# Mutating a minibinder against an archaeal sulfur carrier

The target was the sulfur carrier subunit of molybdopterin synthase from Archaea, a protein involved in making the molybdenum cofactor.

Target sequence: MGEEGATNAVKFTVLLFGPLAEKFGTKTLEFPLQVGSTIQDLAERMQIAEMLDNGMKVALNGEFCSPDVEIPDASEIAFLPPVSGG

Starting minibinder, 93 residues: GSFDGFNLKNLTGEKLIEYLKEIAKYIGSKEAIKLVEEYAPKIEKAFKDKYYKKVKKRAKKFLKYLIKLSKKELKQLSKEDWETILKLILKKD

This is the structural model for those sequences.
């Protein structure tokens, strides 16, 4: 029961908007990843990383940010559908 | 665009409520209008609170995101999406 499990992993919530919620069949997911994982790593694990290149926005605890940001424990990561311009 | 009249530089709680309702009216979403009205007291309180700078910053960023969406894209936002946006704007650290 070492503390390494708690210190080696961050737990956070993924918030999925619009068509992403339909794709995953849920509005929210709870995810553990290794400490040091970025939002980019998360998107890769969810197989939606391509969408980051196609205009999908990300927000960490309500603040829009780069996918390169490291995910803090107990945070909320929102994936916001890309703007299409019409 | 459709919301070029929005002034985000001196955003107040009153203006945030007004702007979100204008976006909701634009897409004909009575559910979103009602939800914004339900959150109005909490929005006003948050803009008076010691966290007002973070709330204002998030509100500006989410408004900028919303006004760039097409009407079709805005209509894809569910009531739950609107509520999540409001909760993220008002989130306390």

The site centred on a hydrophobic strand surface formed by target L15, F17, A78 and L80. Around it lay the target's charged K27 and E76, the helical P19, and loops carrying N61 to F64 and P81 to V83. The binder faced this surface mainly with helices 3 and 5. All structures, and all gains or losses in binding, were computed rather than measured.

## 1. Y65->R and L69->W

Scoring Y65->R with L69->W suggested far poorer binding than the starting design. In helix 3, Y65 had rested against target F64 and L80 and hydrogen-bonded to the backbone of P81, while L69 in the following loop met target V83. The mutant could not be placed reliably on the target. A charge on that greasy patch was a plausible cause, although the bulky tryptophan may have shared the blame.

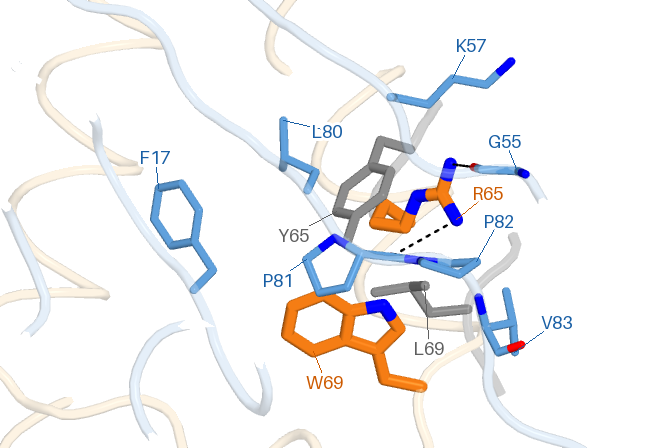
Y65->R and L69->W near target L80, P81 and V83, with old side chains gray, new ones orange and target residues blue. Dashes in these pictures mark polar contacts in a single prediction; some don't hold up in repeat predictions, and the text doesn't count them.

## 2. K68->W and S70->N

For K68->W with S70->N, the predicted effect on binding was unfavorable. K68 in helix 3 had leaned on target V83, and the loop residue S70 only grazed target G86. Without a trustworthy model of the mutant complex, the contacts could not say which mutation hurt.

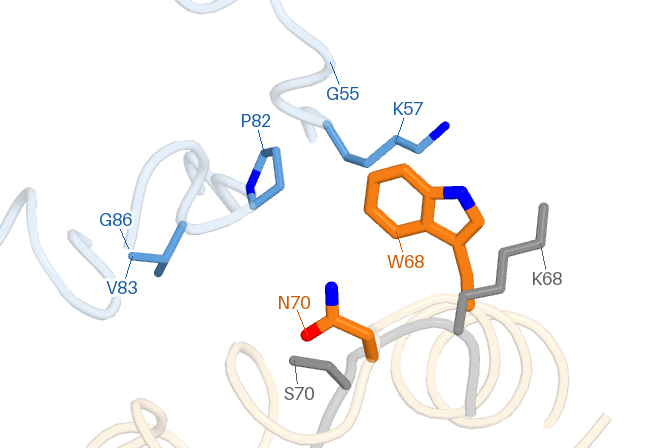
K68->W and S70->N near target P82, V83 and G86.

## 3. F62->V

The F62->V mutant was predicted to bind far more weakly than the running best, still the starting design. F62 had reached from helix 3 to target G62, F64 and L80. No dependable pose emerged with valine, which was probably too short to cover that patch and is also a poorer helix former.

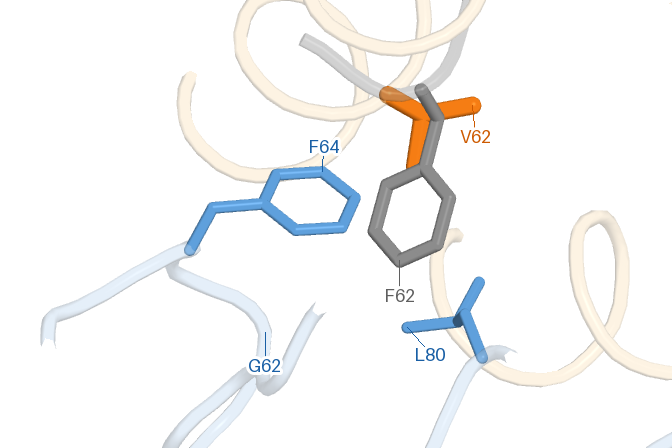
F62->V beside target G62, F64 and L80.

## 4. F62->I and K68->L

With F62->I and K68->L in place, the binder fell far below the running best in predicted binding, and its position became uncertain. Both new side chains were hydrophobic, yet they did not substitute for the ring against target F64 and L80 and the lysine against target V83. Taken with the valine result, this hinted that position 62 needed size or a flat aromatic face, though K68->L was not tested alone.

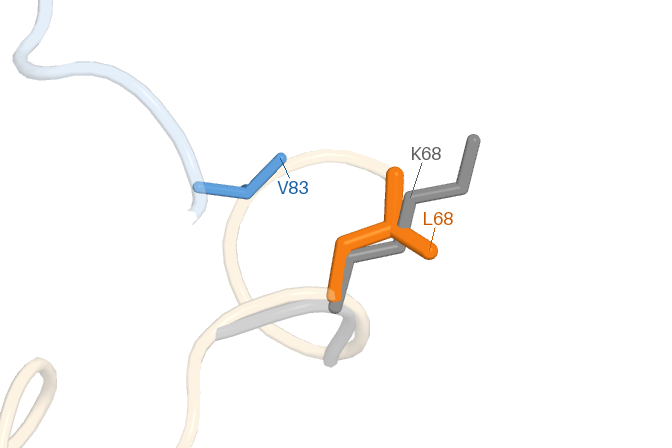
K68->L near target V83, with the mutant laid onto the earlier design's pose.

## 5. K68->E and K91->R

Calculations on K68->E with K91->R pointed to far better binding. E68 lay against target V83, as the lysine had. In the binder's terminal loop, R91 kept the salt bridge to target E76 and the packing against N61, and added a hydrogen bond to N61. Arginine's broad guanidinium group is well suited to serving neighbouring acceptors at once, although this mutant alone could not divide the credit. Both mutations were carried forward.

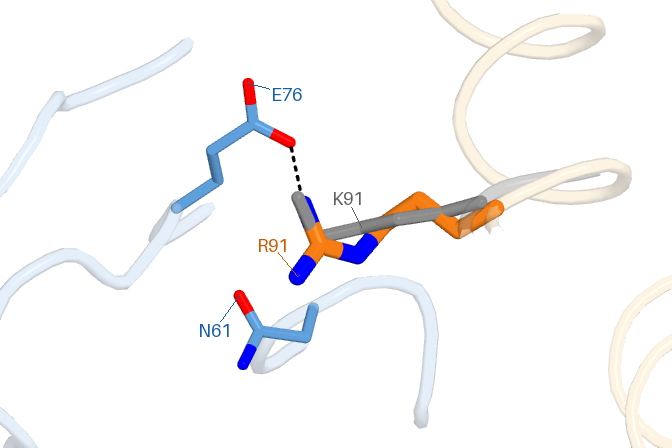
K91->R beside target N61 and E76.

## 6. Q76->I

The computed verdict on Q76->I was strongly unfavorable. Q76 in helix 4 had touched target P19, whereas isoleucine met target P81. Nearby, binder K72 and L77 picked up contacts with target V83 and P81 respectively, but binder E73 lost its hydrogen bonding to target S84. The helix seemed to have resettled, trading polar interactions for packing that did not repay them.

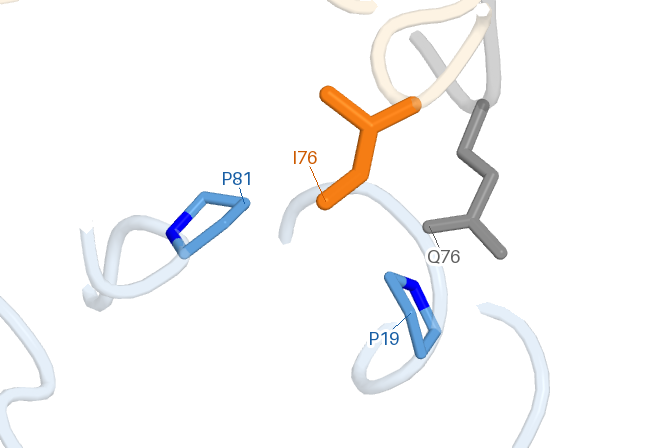
Q76->I with target P19 and P81.

## 7. R58->N and L88->I

Carrying R58->N and L88->I, the binder was expected to bind far more weakly than the running best. R58 in helix 3 and L88 in helix 5 had both sat against target G62, with L88 also reaching target L15. The mutant had no well-defined binding mode. Shortening the arginine or moving the leucine's branch point could each have spoiled the close approach that a target glycine allows.

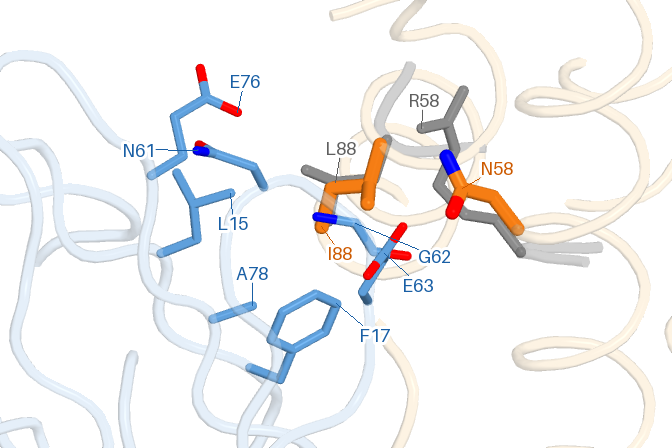
R58->N and L88->I near target L15, N61, G62 and E63.

## 8. L88->N

With L88->N alone, the modelled binder underperformed the running best by a wide margin and could not be docked with any certainty. This isolated position 88. Asparagine resembles leucine in outline, but its polar amide was presumably costly to bury against target L15 and G62.

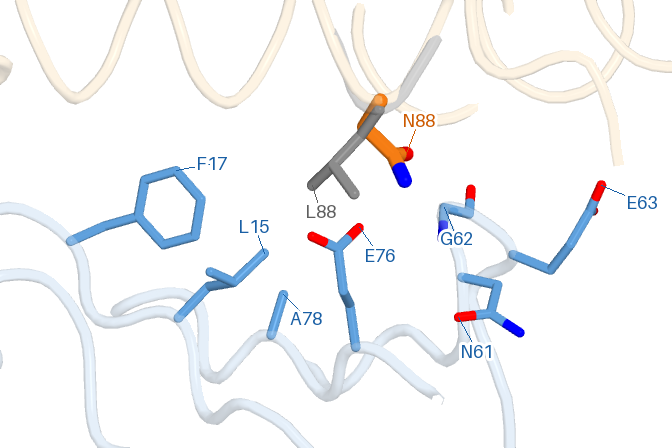
L88->N near target L15, G62 and A78, with the mutant superimposed on the earlier design's pose.

## 9. R91->K

Scoring the reversion R91->K suggested poorer binding. Lysine still paired with target E76 and touched N61, but the hydrogen bond to N61 disappeared. Arginine therefore contributed in its own right, probably through that bond, and it stayed in the running best.

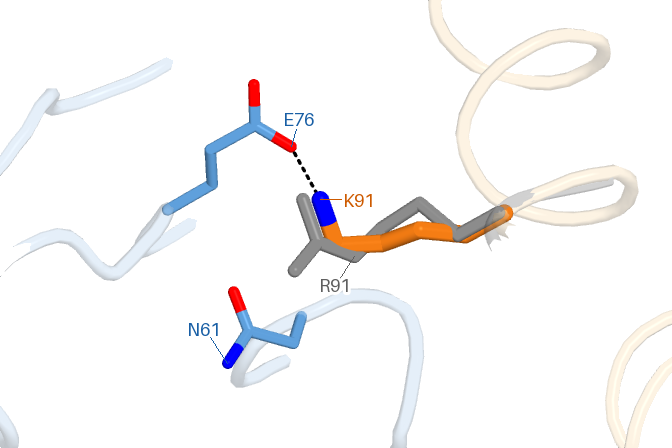
R91->K beside target N61 and E76.

## 10. E68->M and D93->Y

For E68->M with D93->Y, the prediction was strongly unfavorable. Methionine kept the contact with target V83, and neither residue at the binder's C-terminal position 93 engaged the target steadily. Elsewhere, binder K57 lost its salt bridge to target E63. Both mutations removed negative charge, which may have mattered, but the local contacts did not explain so large a drop.

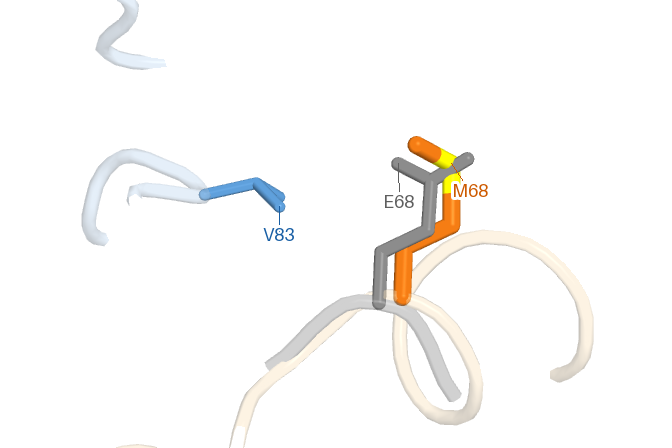
E68->M next to target V83.

## 11. K61->G

The K61->G mutant was predicted to bind more strongly than the running best. The lysine in helix 3 had lain against target F64, which glycine scarcely reached, yet its neighbours gained. Binder K57 packed against target E63, R58 hydrogen-bonded to the backbone of target N61, and Y65 settled against target P81. Glycine usually destabilizes a helix, but removing the side chain here may have let this one seat more closely. The mutation was kept.

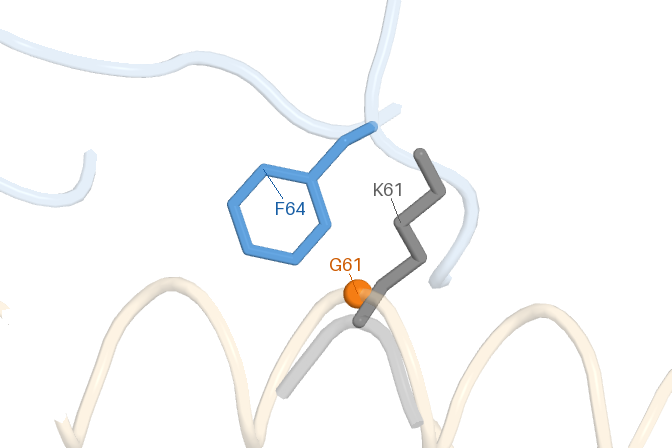
K61->G next to target F64.

## 12. L69->M

With L69->M in place, the binder roughly matched the running best in computed binding. This loop residue shifted its contact from target P82 to V83, and binder E73 gained packing against target S84. Meanwhile, binder F62 and Y65 lost their packing against target L80 and P81 respectively. The gains and losses apparently cancelled, and leucine was retained.

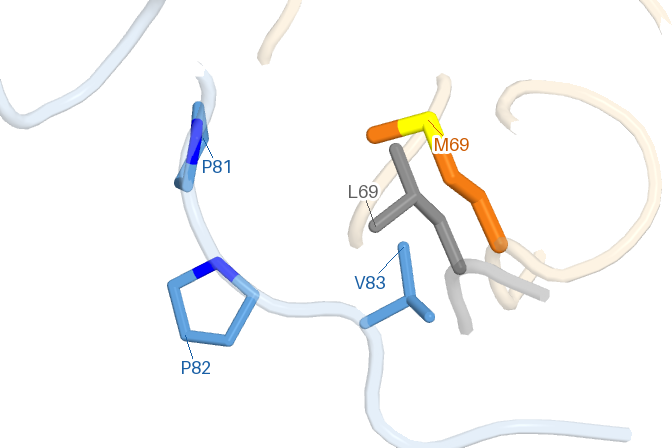
L69->M near target P81, P82 and V83.

## 13. I33->N and L88->M

Modelling I33->N with L88->M indicated poorer binding. Methionine preserved the contacts with target L15 and G62 and extended to A78, so the interface showed no obvious defect. Position 33, in helix 2, had no lasting target contact before or after. Asparagine there may have weakened the binder's own fold, but a cost from the more flexible methionine could not be excluded.

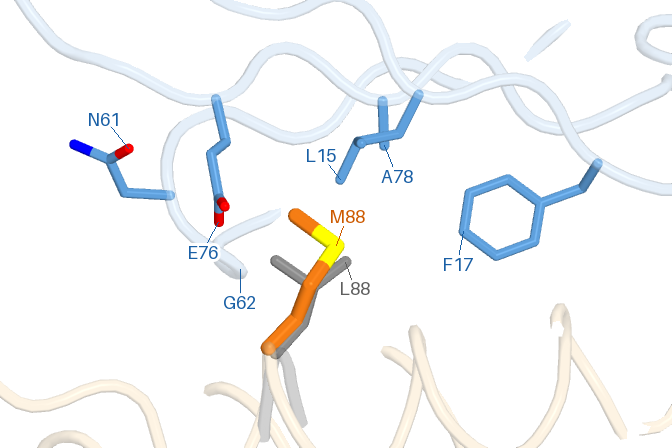
L88->M near target L15, G62 and A78.

## 14. D81->W and T84->D

The computed verdict on D81->W with T84->D, both in helix 5, was strongly unfavorable. D81 had touched target F17, hydrogen-bonded to the backbone of G18 and formed a salt bridge with K27; tryptophan kept only the F17 contact. T84 had met target F17 and K27, and aspartate there stayed on F17 while taking over the salt bridge. Binder Y65 also lost its packing against target P81. Relocating the acid seemingly could not replace the original polar arrangement.

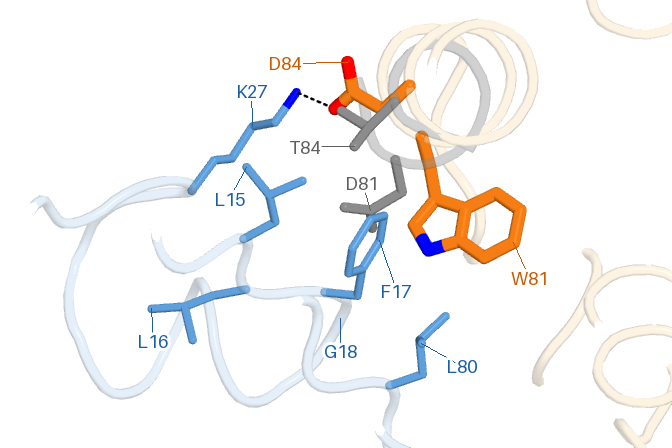
D81->W and T84->D near target F17, G18 and K27.

## 15. Y65->I and E73->Q

With Y65->I and E73->Q, the binder was expected to bind far more weakly than the running best. Y65 had spanned target F64, L80 and P81 and hydrogen-bonded to the P81 backbone, while E73 in helix 4 touched target V83. The mutant gave no reliable complex. Isoleucine lacks both ring and hydroxyl, making it the likelier culprit, though the mutations were not separated.

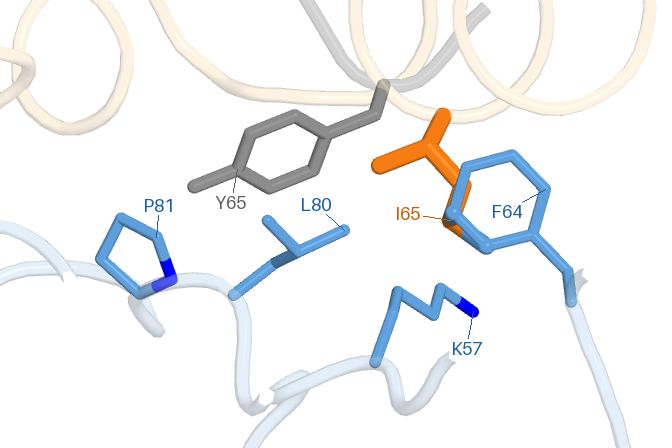
Y65->I near target F64, L80 and P81.

## 16. G61->I and E80->D

Once G61->I and E80->D were introduced, predicted binding trailed the running best badly, and the pose was unresolved. Isoleucine put a branched side chain where glycine had only skimmed target F64, and may have held helix 3 away. In helix 5, shortening E80 could also have weakened its contact with target K27.

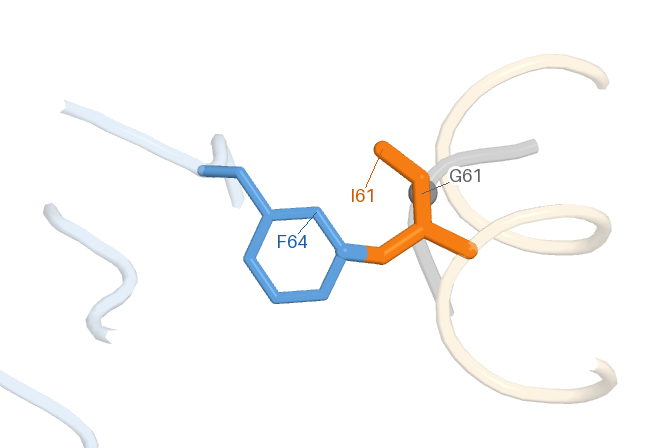
G61->I next to target F64.

## 17. K87->R

Scoring K87->R suggested essentially unchanged binding. The lysine in helix 5 had made no persistent target contact, whereas arginine formed a salt bridge with target E76. That carboxylate was already paired with binder R91, so another partner perhaps had little to add. The mutation was not carried forward.

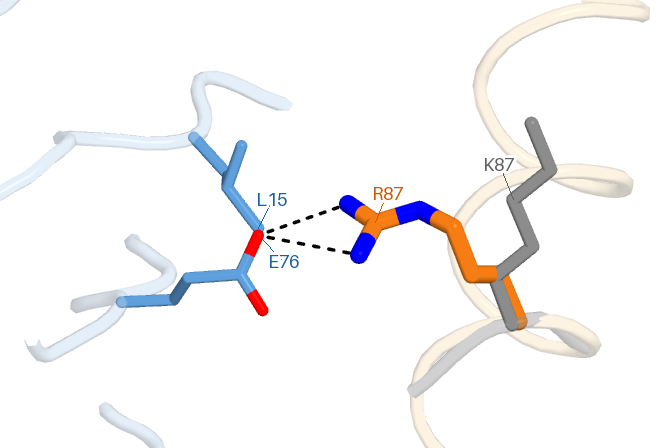
K87->R near target L15 and E76.

## The best design and the target's preferences

The best design was mutant 11, which carried K61->G, K68->E and K91->R. It was predicted to bind far better than the starting design, and its interface was modelled with confidence.

Final sequence: GSFDGFNLKNLTGEKLIEYLKEIAKYIGSKEAIKLVEEYAPKIEKAFKDKYYKKVKKRAKGFLKYLIELSKKELKQLSKEDWETILKLILRKD

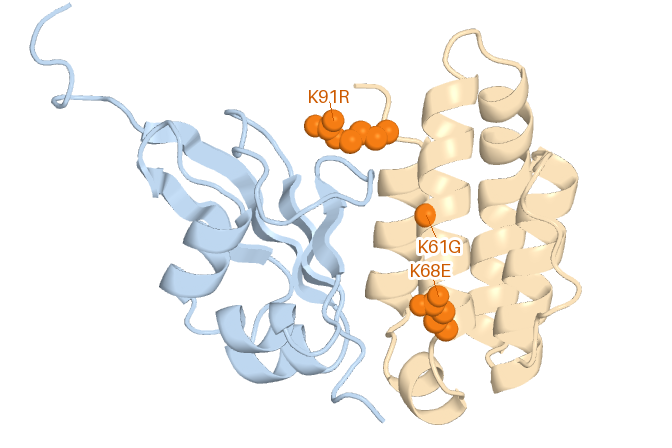
The whole final complex, with the target pale blue, the binder pale orange and side chains that differ from the start as orange spheres.

The predictions favored a hydrophobic centre with particular shapes: aromatic F62 and Y65 over target F64 and L80, the tyrosine also hydrogen-bonding to the target backbone at P81, and L88 against target L15 and G62. Single mutations argued against a small branched residue at binder position 62 or a polar one at 88, while the case for Y65 rested on double mutants. Glycine was preferred to lysine at binder position 61, apparently because it made room for its neighbours. The best design also carried glutamate at 68, though its own contribution remained unclear.

Around the rim, the predictions favored polar side chains with suitable reach: R91 between target N61 and E76, Q76 beside target P19, and probably D81 at target G18 and K27. Mutants that swapped the glutamine or aspartate for a hydrophobic residue fared poorly. Extra contacts alone were an unreliable guide, since neither another salt bridge to target E76 nor packing gained at the expense of existing interactions improved predicted binding.